An exposed β-strand poses a particular chemical problem: its backbone offers hydrogen bonds to almost any well-aligned partner, so recognition must also come from the side chains around it. The site considered here, on the 23S rRNA (uracil-5-)-methyltransferase RumB of Pasteurellaceae, combines such a strand with a neighboring helix and loop. The binder is an 81-residue miniprotein.

Target sequence: MPITKLWDLFCGVGGFGLHCANGLQKQEQNVELTGIEISPSAILAAKMSAQKLALQNVTFQSLDAANFTLNGHKEKPDLVIVNPPRRGIGRELSEFLNRIRPHFILYSSCNAISMGKDLRYLTHYKPVKIQLFDMFPHTAHYEVLTLLESITK

Starting binder: MLVIEAFVVIYNDDSVEDAVRRHLDRALFLMEGEDDVYVRVDVLVLTRDPRTGRLLGATLYTYLYEKVPDGVRLIGASVRQ

Co-folded model of the target and the binder:
Amino acid sequence: MPITKLWDLFCGVGGFGLHCANGLQKQEQNVELTGIEISPSAILAAKMSAQKLALQNVTFQSLDAANFTLNGHKEKPDLVIVNPPRRGIGRELSEFLNRIRPHFILYSSCNAISMGKDLRYLTHYKPVKIQLFDMFPHTAHYEVLTLLESITK
Amino acid sequence: MLVIEAFVVIYNDDSVEDAVRRHLDRALFLMEGEDDVYVRVDVLVLTRDPRTGRLLGATLYTYLYEKVPDGVRLIGASVRQ
Repeated sequence: MPITKLWDLFCGVGGFGLHCANGLQKQEQNVELTGIEISPSAILAAKMSAQKLALQNVTFQSLDAANFTLNGHKEKPDLVIVNPPRRGIGRELSEFLNRIRPHFILYSSCNAISMGKDLRYLTHYKPVKIQLFDMFPHTAHYEVLTLLESITK
Repeated sequence: MLVIEAFVVIYNDDSVEDAVRRHLDRALFLMEGEDDVYVRVDVLVLTRDPRTGRLLGATLYTYLYEKVPDGVRLIGASVRQ
């Protein structure tokens, strides 16, 4: 199934979403990216990066992810990327994702505890790939990348 | 069947066993309540000159575990330099 609609709900400076959109647009003509991030300065940086990549159909908004879900979105994306802060995405955003039901969720986190709690809220999804990266000795930093696929009857 | 992959870098004076246990604990927490789960832990051990910090070599340990009701069971191990 082609991915044509992409949300990046904690996009920061746009790294994950822009990388995915750039790769997908080389394969797909109509990839639409929406990036959401609370920091206005991070959004400005993301817009500059999109311009440098000459990407089309990219929208970035300085907004909290929870407030984004209140906008009455009826069109489901094909892929949602979440890279939340240490507290995770929480129950309300997880329940929203269960309802709008993107085909895939890509969850990136440096906190396995909050990710594990969020995975239990995402009852309509199952992990299909999990990778942990602990690449810097004598630091507390690690990254978990989990690809989730919607469960269909 | 789900295979969780952990990739860890440590120095030669760190414990491989502690690094493996740490990531097994993380994997088991993420997959609490799930069956048919395997965990592969790759530990890259960097050997450094203690005086200069210069990289002298690297050894890769790979461990494969099966999740069982009361923990994990080692089902494979290898080493490569």

All structures and changes in binding described here are computed, and none is measured at the bench. Target residues at this site are all numbered above 100, so lower numbers always belong to the binder.

The binder's first strand pairs with target I130, L132 and D134, while its first helix lies against A112, I113 and M115. Each variant is built on the current lead, initially the starting binder, and compared with it.

## Variant 1: a shorter acid and a new base

E5D with F29R reduces predicted binding. D5 keeps the backbone pairing but loses the hydrogen bond to target Q131, plausibly because aspartate is one methylene shorter. R29 gives up the contacts of F29 with A112, I113 and R120, and the salt bridge from E32 to R120 also disappears. Either replacement could be responsible.

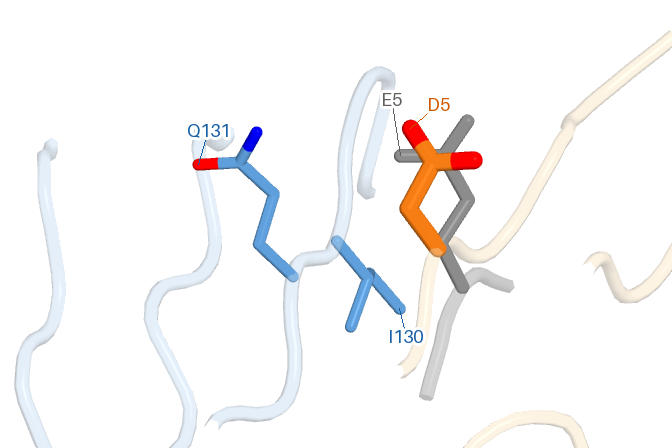
E5D near target I130 and Q131, with the old side chain in gray, the new one in orange and target residues in blue. Here and below, any dashes link polar atoms that lie close in one sampled model; the text goes by what most predictions agree on, which may be fewer bonds.

## Variant 2: tryptophans along the strand

V9W, Y11W and M31K together give a far poorer predicted binder, with no reliable bound structure. In the lead, V9 and Y11 rest against the target loop from M135 to H138, and M31 touches P127 and I130. The indoles may crowd the loop, or lysine may suit its nonpolar surroundings poorly.

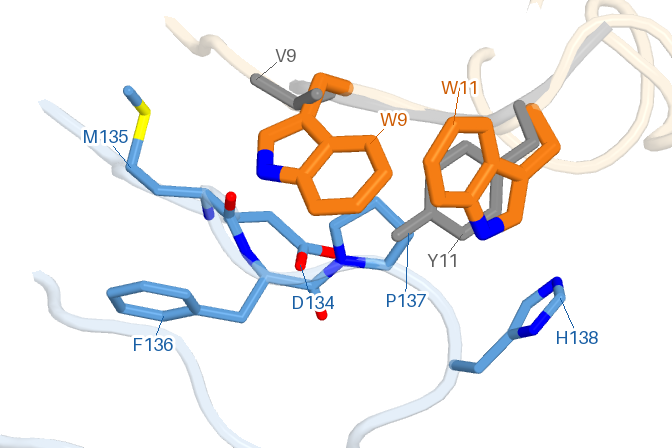
V9W and Y11W overlaid on the lead's pose, beside target D134 to H138.

## Variant 3: relocating aromatic rings

The combination A6Y, F29V and E32F scores below the lead. Y6 packs against target L132, and F32 trades the R120 salt bridge for L119, P127 and I130, while V29 makes no lasting contact. Elsewhere, R22 loses its salt bridge to D134 and R26 leaves L132 and Y142. The added nonpolar contact apparently fails to repay these losses.

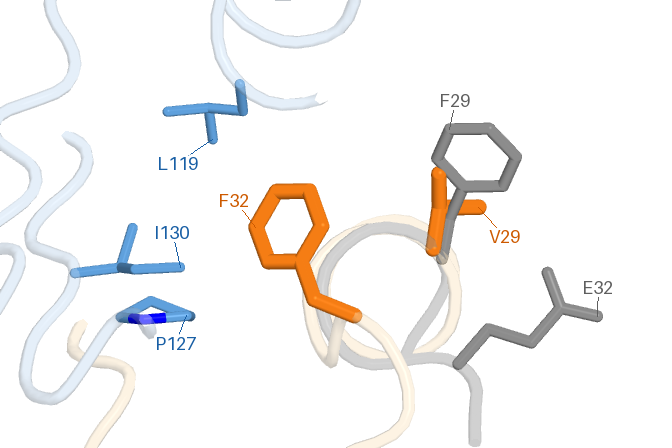
E32F and F29V near target L119, P127 and I130, with the old binder overlaid on the new pose.

## Variant 4: leucine at position 7

F7L alone is computed to be unfavorable. The backbone hydrogen bonds to target L132 and D134 survive, but the side chain now meets M135 instead of F133. This suggests that contact between the two aromatic rings supplies something an aliphatic group does not.

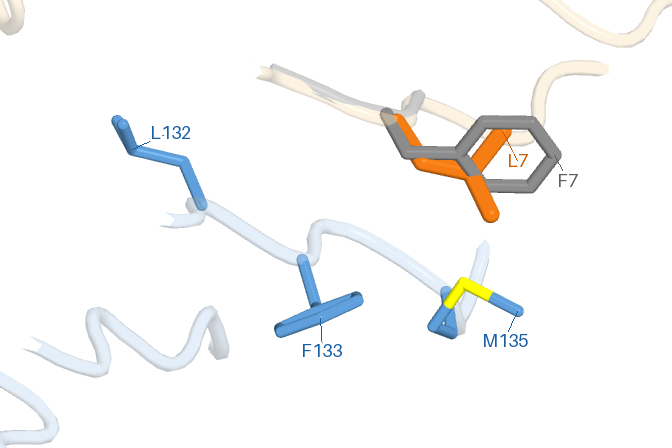
F7L beside target L132, F133 and M135.

## Variant 5: exchanging hydrophobic residues

With L2M, I4L and L30Y, predicted binding is sharply reduced and the binder's placement becomes uncertain. The original residues cover target V128, I130, and A112 with M115, respectively. Tyrosine may be too large for the space leucine fills, though the other replacements could contribute.

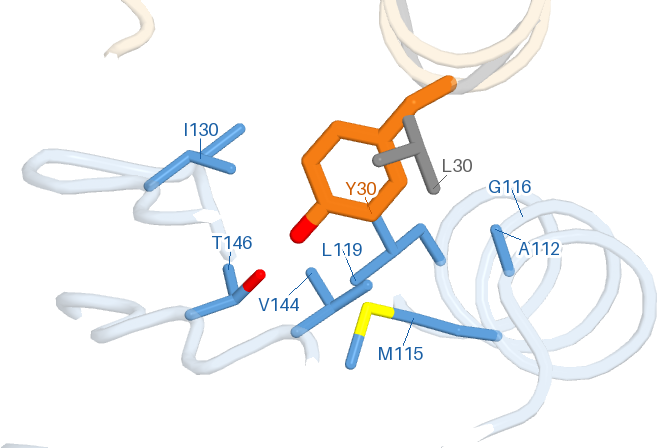
L30Y superimposed on the lead's pose, among target A112, M115, L119 and I130.

## Variant 6: branching on the strand

I4L paired with V8A scores far below the lead. L4 still touches target I130, but A8 scarcely reaches D134. L30 shifts from M115 to V144, M31 leaves P127, and the E32 salt bridge breaks. Both replacements remove β-branching, which favors extended backbones, so a less well-organized strand is one possible cause.

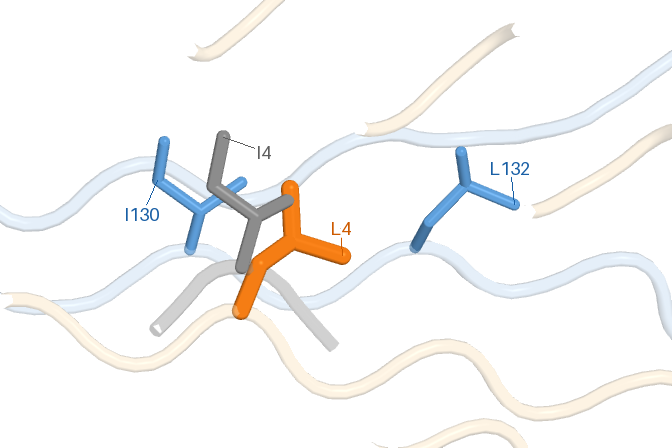
I4L next to target I130 and L132.

## Variant 7: methionine, phenylalanine and aspartate

F7M, Y11F and F29D make a poorer predicted binder. F11 retains the tyrosine's contacts with target P137 and H138, whereas D29 has no stable partner and M31 loses its packing. Like leucine before it, M7 exchanges F133 for M135, which is consistent with a preference for a ring here.

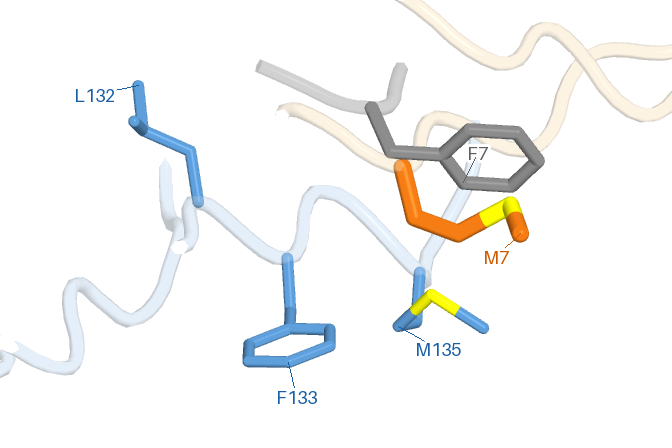
F7M with target L132, F133 and M135.

## Variant 8: two neighbors on the helix

L28K with F29A improves predicted binding, and this variant becomes the current lead. Position 28 stays clear of the target, and A29 only grazes I113 and G116. L2 and L30 now reach I130 and E34 meets P127, while M31 withdraws from both.

Alanine's small size and helical preference may let the helix settle differently, although its effect cannot be separated from that of K28. The contacts of F29 are evidently dispensable, so their loss alone need not explain the earlier setbacks.

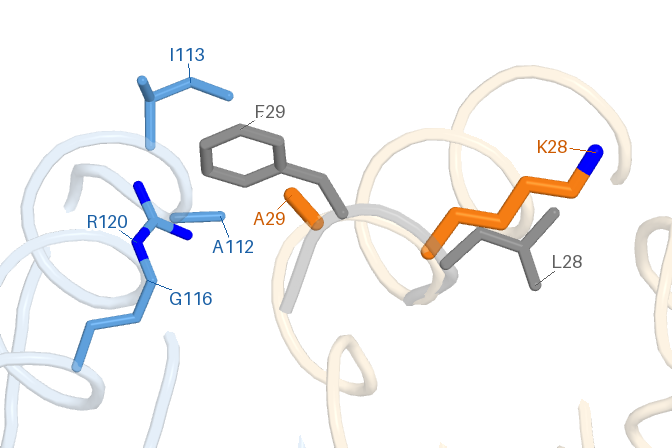
F29A and L28K, shown with target A112, I113, G116 and R120.

## Variant 9: exchanging leucine and arginine

The set M1L, R22L and L30R is computed to be strongly unfavorable, and no dependable complex emerges. M1 has only a marginal contact to lose. However, L22 cannot form the salt bridge to target D134, and R30 brings a charge to a position surrounded by A112, M115 and I130. Either is a plausible cause.

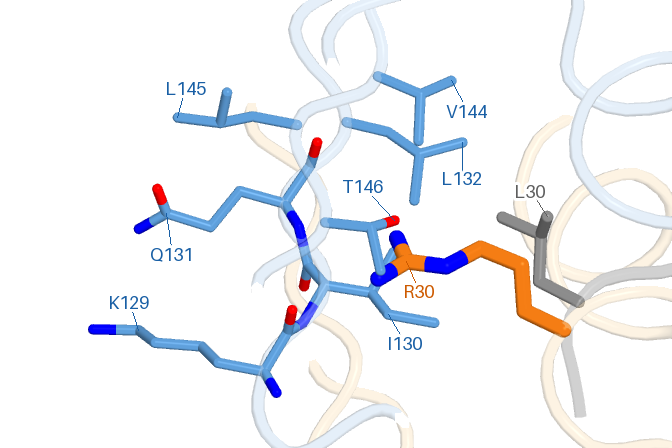
L30R placed on the lead's pose, near target I130, L132 and V144.

## Variant 10: an amide at position 23

H23Q yields a better predicted binder and is carried forward. Glutamine preserves the hydrogen bond to target D134 while giving up the histidine's packing against it. No new contact explains the gain, but the flexible amide may donate its hydrogen bond with better geometry.

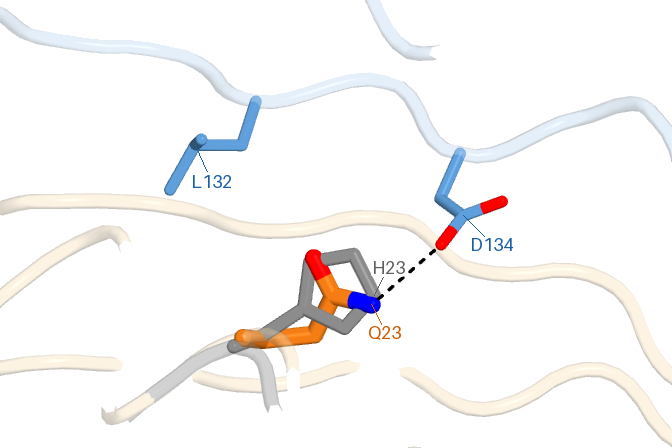
H23Q beside target L132 and D134.

## Variant 11: proline and a longer acid

After E5P and D14E, predicted binding is greatly reduced, leaving the complex without a trustworthy model. E5 pairs with the backbone of target I130 and L132, and proline lacks the amide hydrogen that this pairing uses. That is the likelier explanation, although lengthening D14 could also disturb its hydrogen bond to H138.

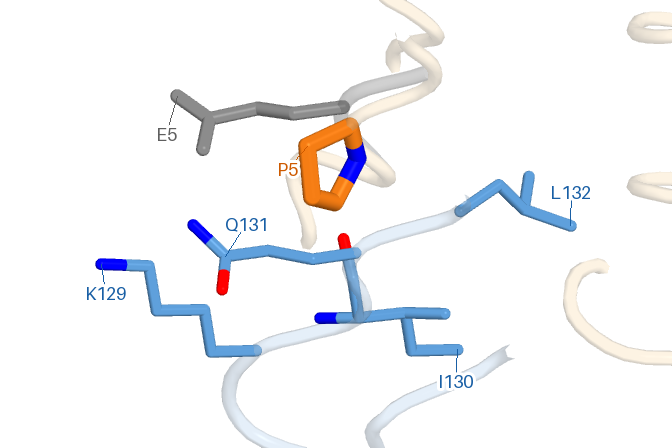
E5P laid over the lead's pose, opposite target K129 to L132.

## Variant 12: larger strand residues and a threonine

V3F, I10W and L30T score well below the lead, by a large margin and without a convincing binding mode. In the lead, V3 bonds to the backbone of target I130 and I10 just brushes P137. The new rings may be hard to accommodate, while the short, polar threonine would probably underfill the space beside A112, M115 and I130.

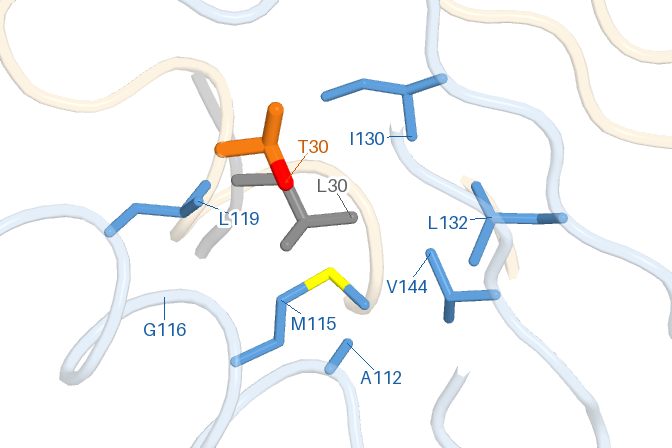
L30T mapped onto the lead's pose, with target A112, M115, I130 and L132.

## Variant 13: the edge of the interface

D25S, E34L and Y38R are computed to be favorable, and all three pass into the current lead. Only position 34 touches the target, where leucine offers the ring of P127 a more nonpolar partner than glutamate does. L30 also gains contact with L132. S25 and R38 could act through the binder's fold or charge, so the credit remains with the group.

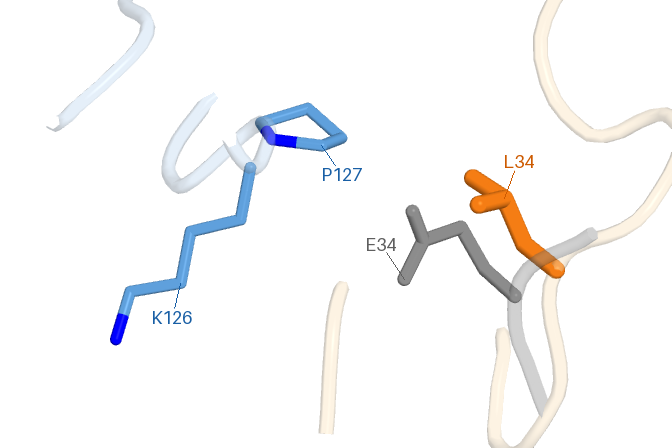
E34L near target K126 and P127.

## Variant 14: a charge reversal

R51D leaves predicted binding essentially unchanged, and the lead is retained. Neither side chain at this binder loop position engages the target, which probably explains the indifference to charge.

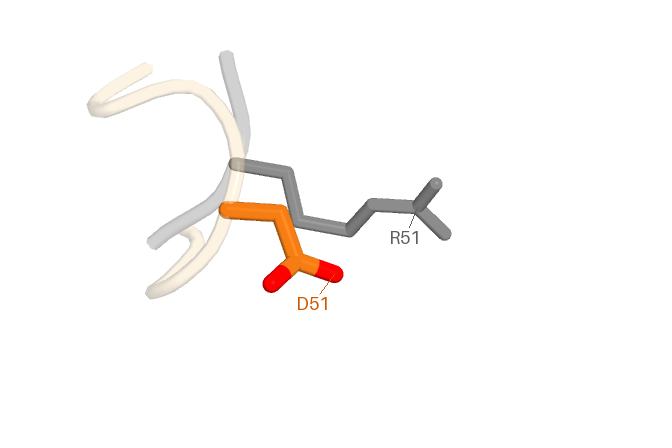
R51D, with no target residue near enough to be drawn.

## Variant 15: three loop positions

N12S, R51D and V68T together score about level with the lead and are not adopted. All three lie in binder loops, without persistent target contacts before or after replacement.

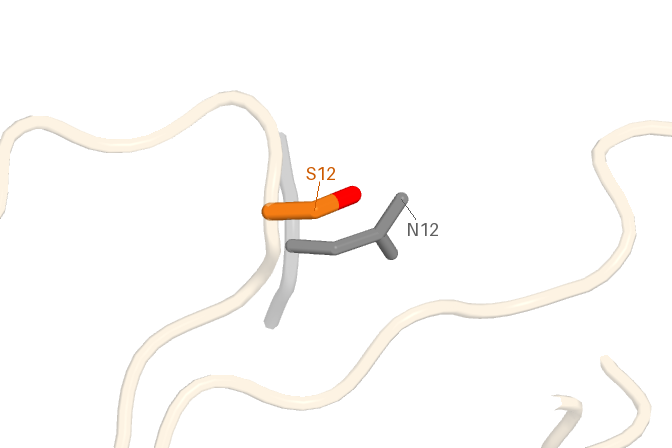
N12S, with no target residue within drawing range.

## Variant 16: redistributing charge

Introducing L2K, E5N and R26I reduces predicted binding. K2 keeps target P127 but loses V128 and I130, while N5 maintains the strand pairing. I26 still packs against L132 and Y142, but loses A112 and cannot form the salt bridge to D134. F7 also leaves F133. Such losses seem to outweigh a new hydrogen bond from R22 to the A140 backbone.

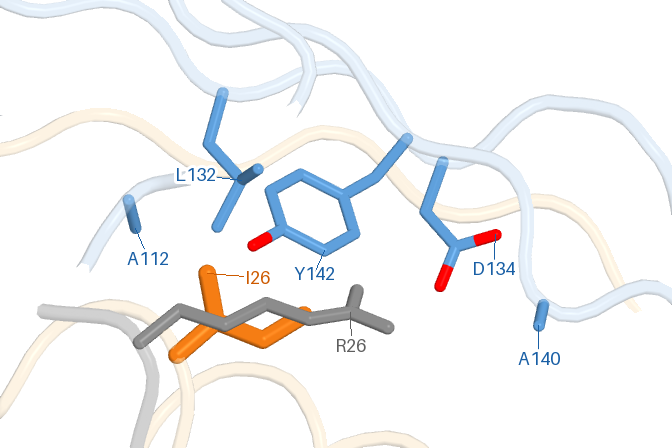
R26I among target A112, L132, D134, A140 and Y142.

## What the target asks of a binder

The best design is variant 13, which carries H23Q, D25S, L28K, F29A, E34L and Y38R. It is a far better predicted binder than the starting sequence, and its interface is modelled with confidence.

Final binder: MLVIEAFVVIYNDDSVEDAVRRQLSRAKALMEGLDDVRVRVDVLVLTRDPRTGRLLGATLYTYLYEKVPDGVRLIGASVRQ

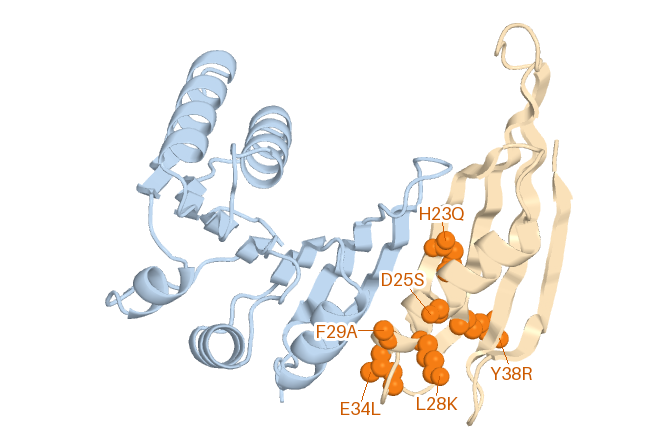
The final complex, with the target in pale blue, the binder in pale orange and side chains that differ from the start as orange spheres.

The predictions favor an intact binder strand, with positions 5, 7 and 9 paired to the backbone of target I130, L132 and D134. Along it, they favor glutamate at 5 for Q131, phenylalanine at 7 for F133, and β-branched residues at 4 and 8. V9, Y11 and D14 engage the loop from M135 to H138. Target D134 is best served by hydrogen-bond donors: R22, R26 and, in preference to histidine, Q23.

The nonpolar surface is best matched by moderately sized aliphatic groups, with leucines at 2 and 34 near P127, leucine at 30 against A112, M115, I130 and L132, and alanine at 29 beside I113. The predictions argue against proline in the paired strand, tryptophans at 9 and 11, removal of the arginines at D134, and aromatic, charged or small polar residues at 30. These warnings rest on combined replacements, so the best-isolated preferences are phenylalanine at 7 and glutamine at 23.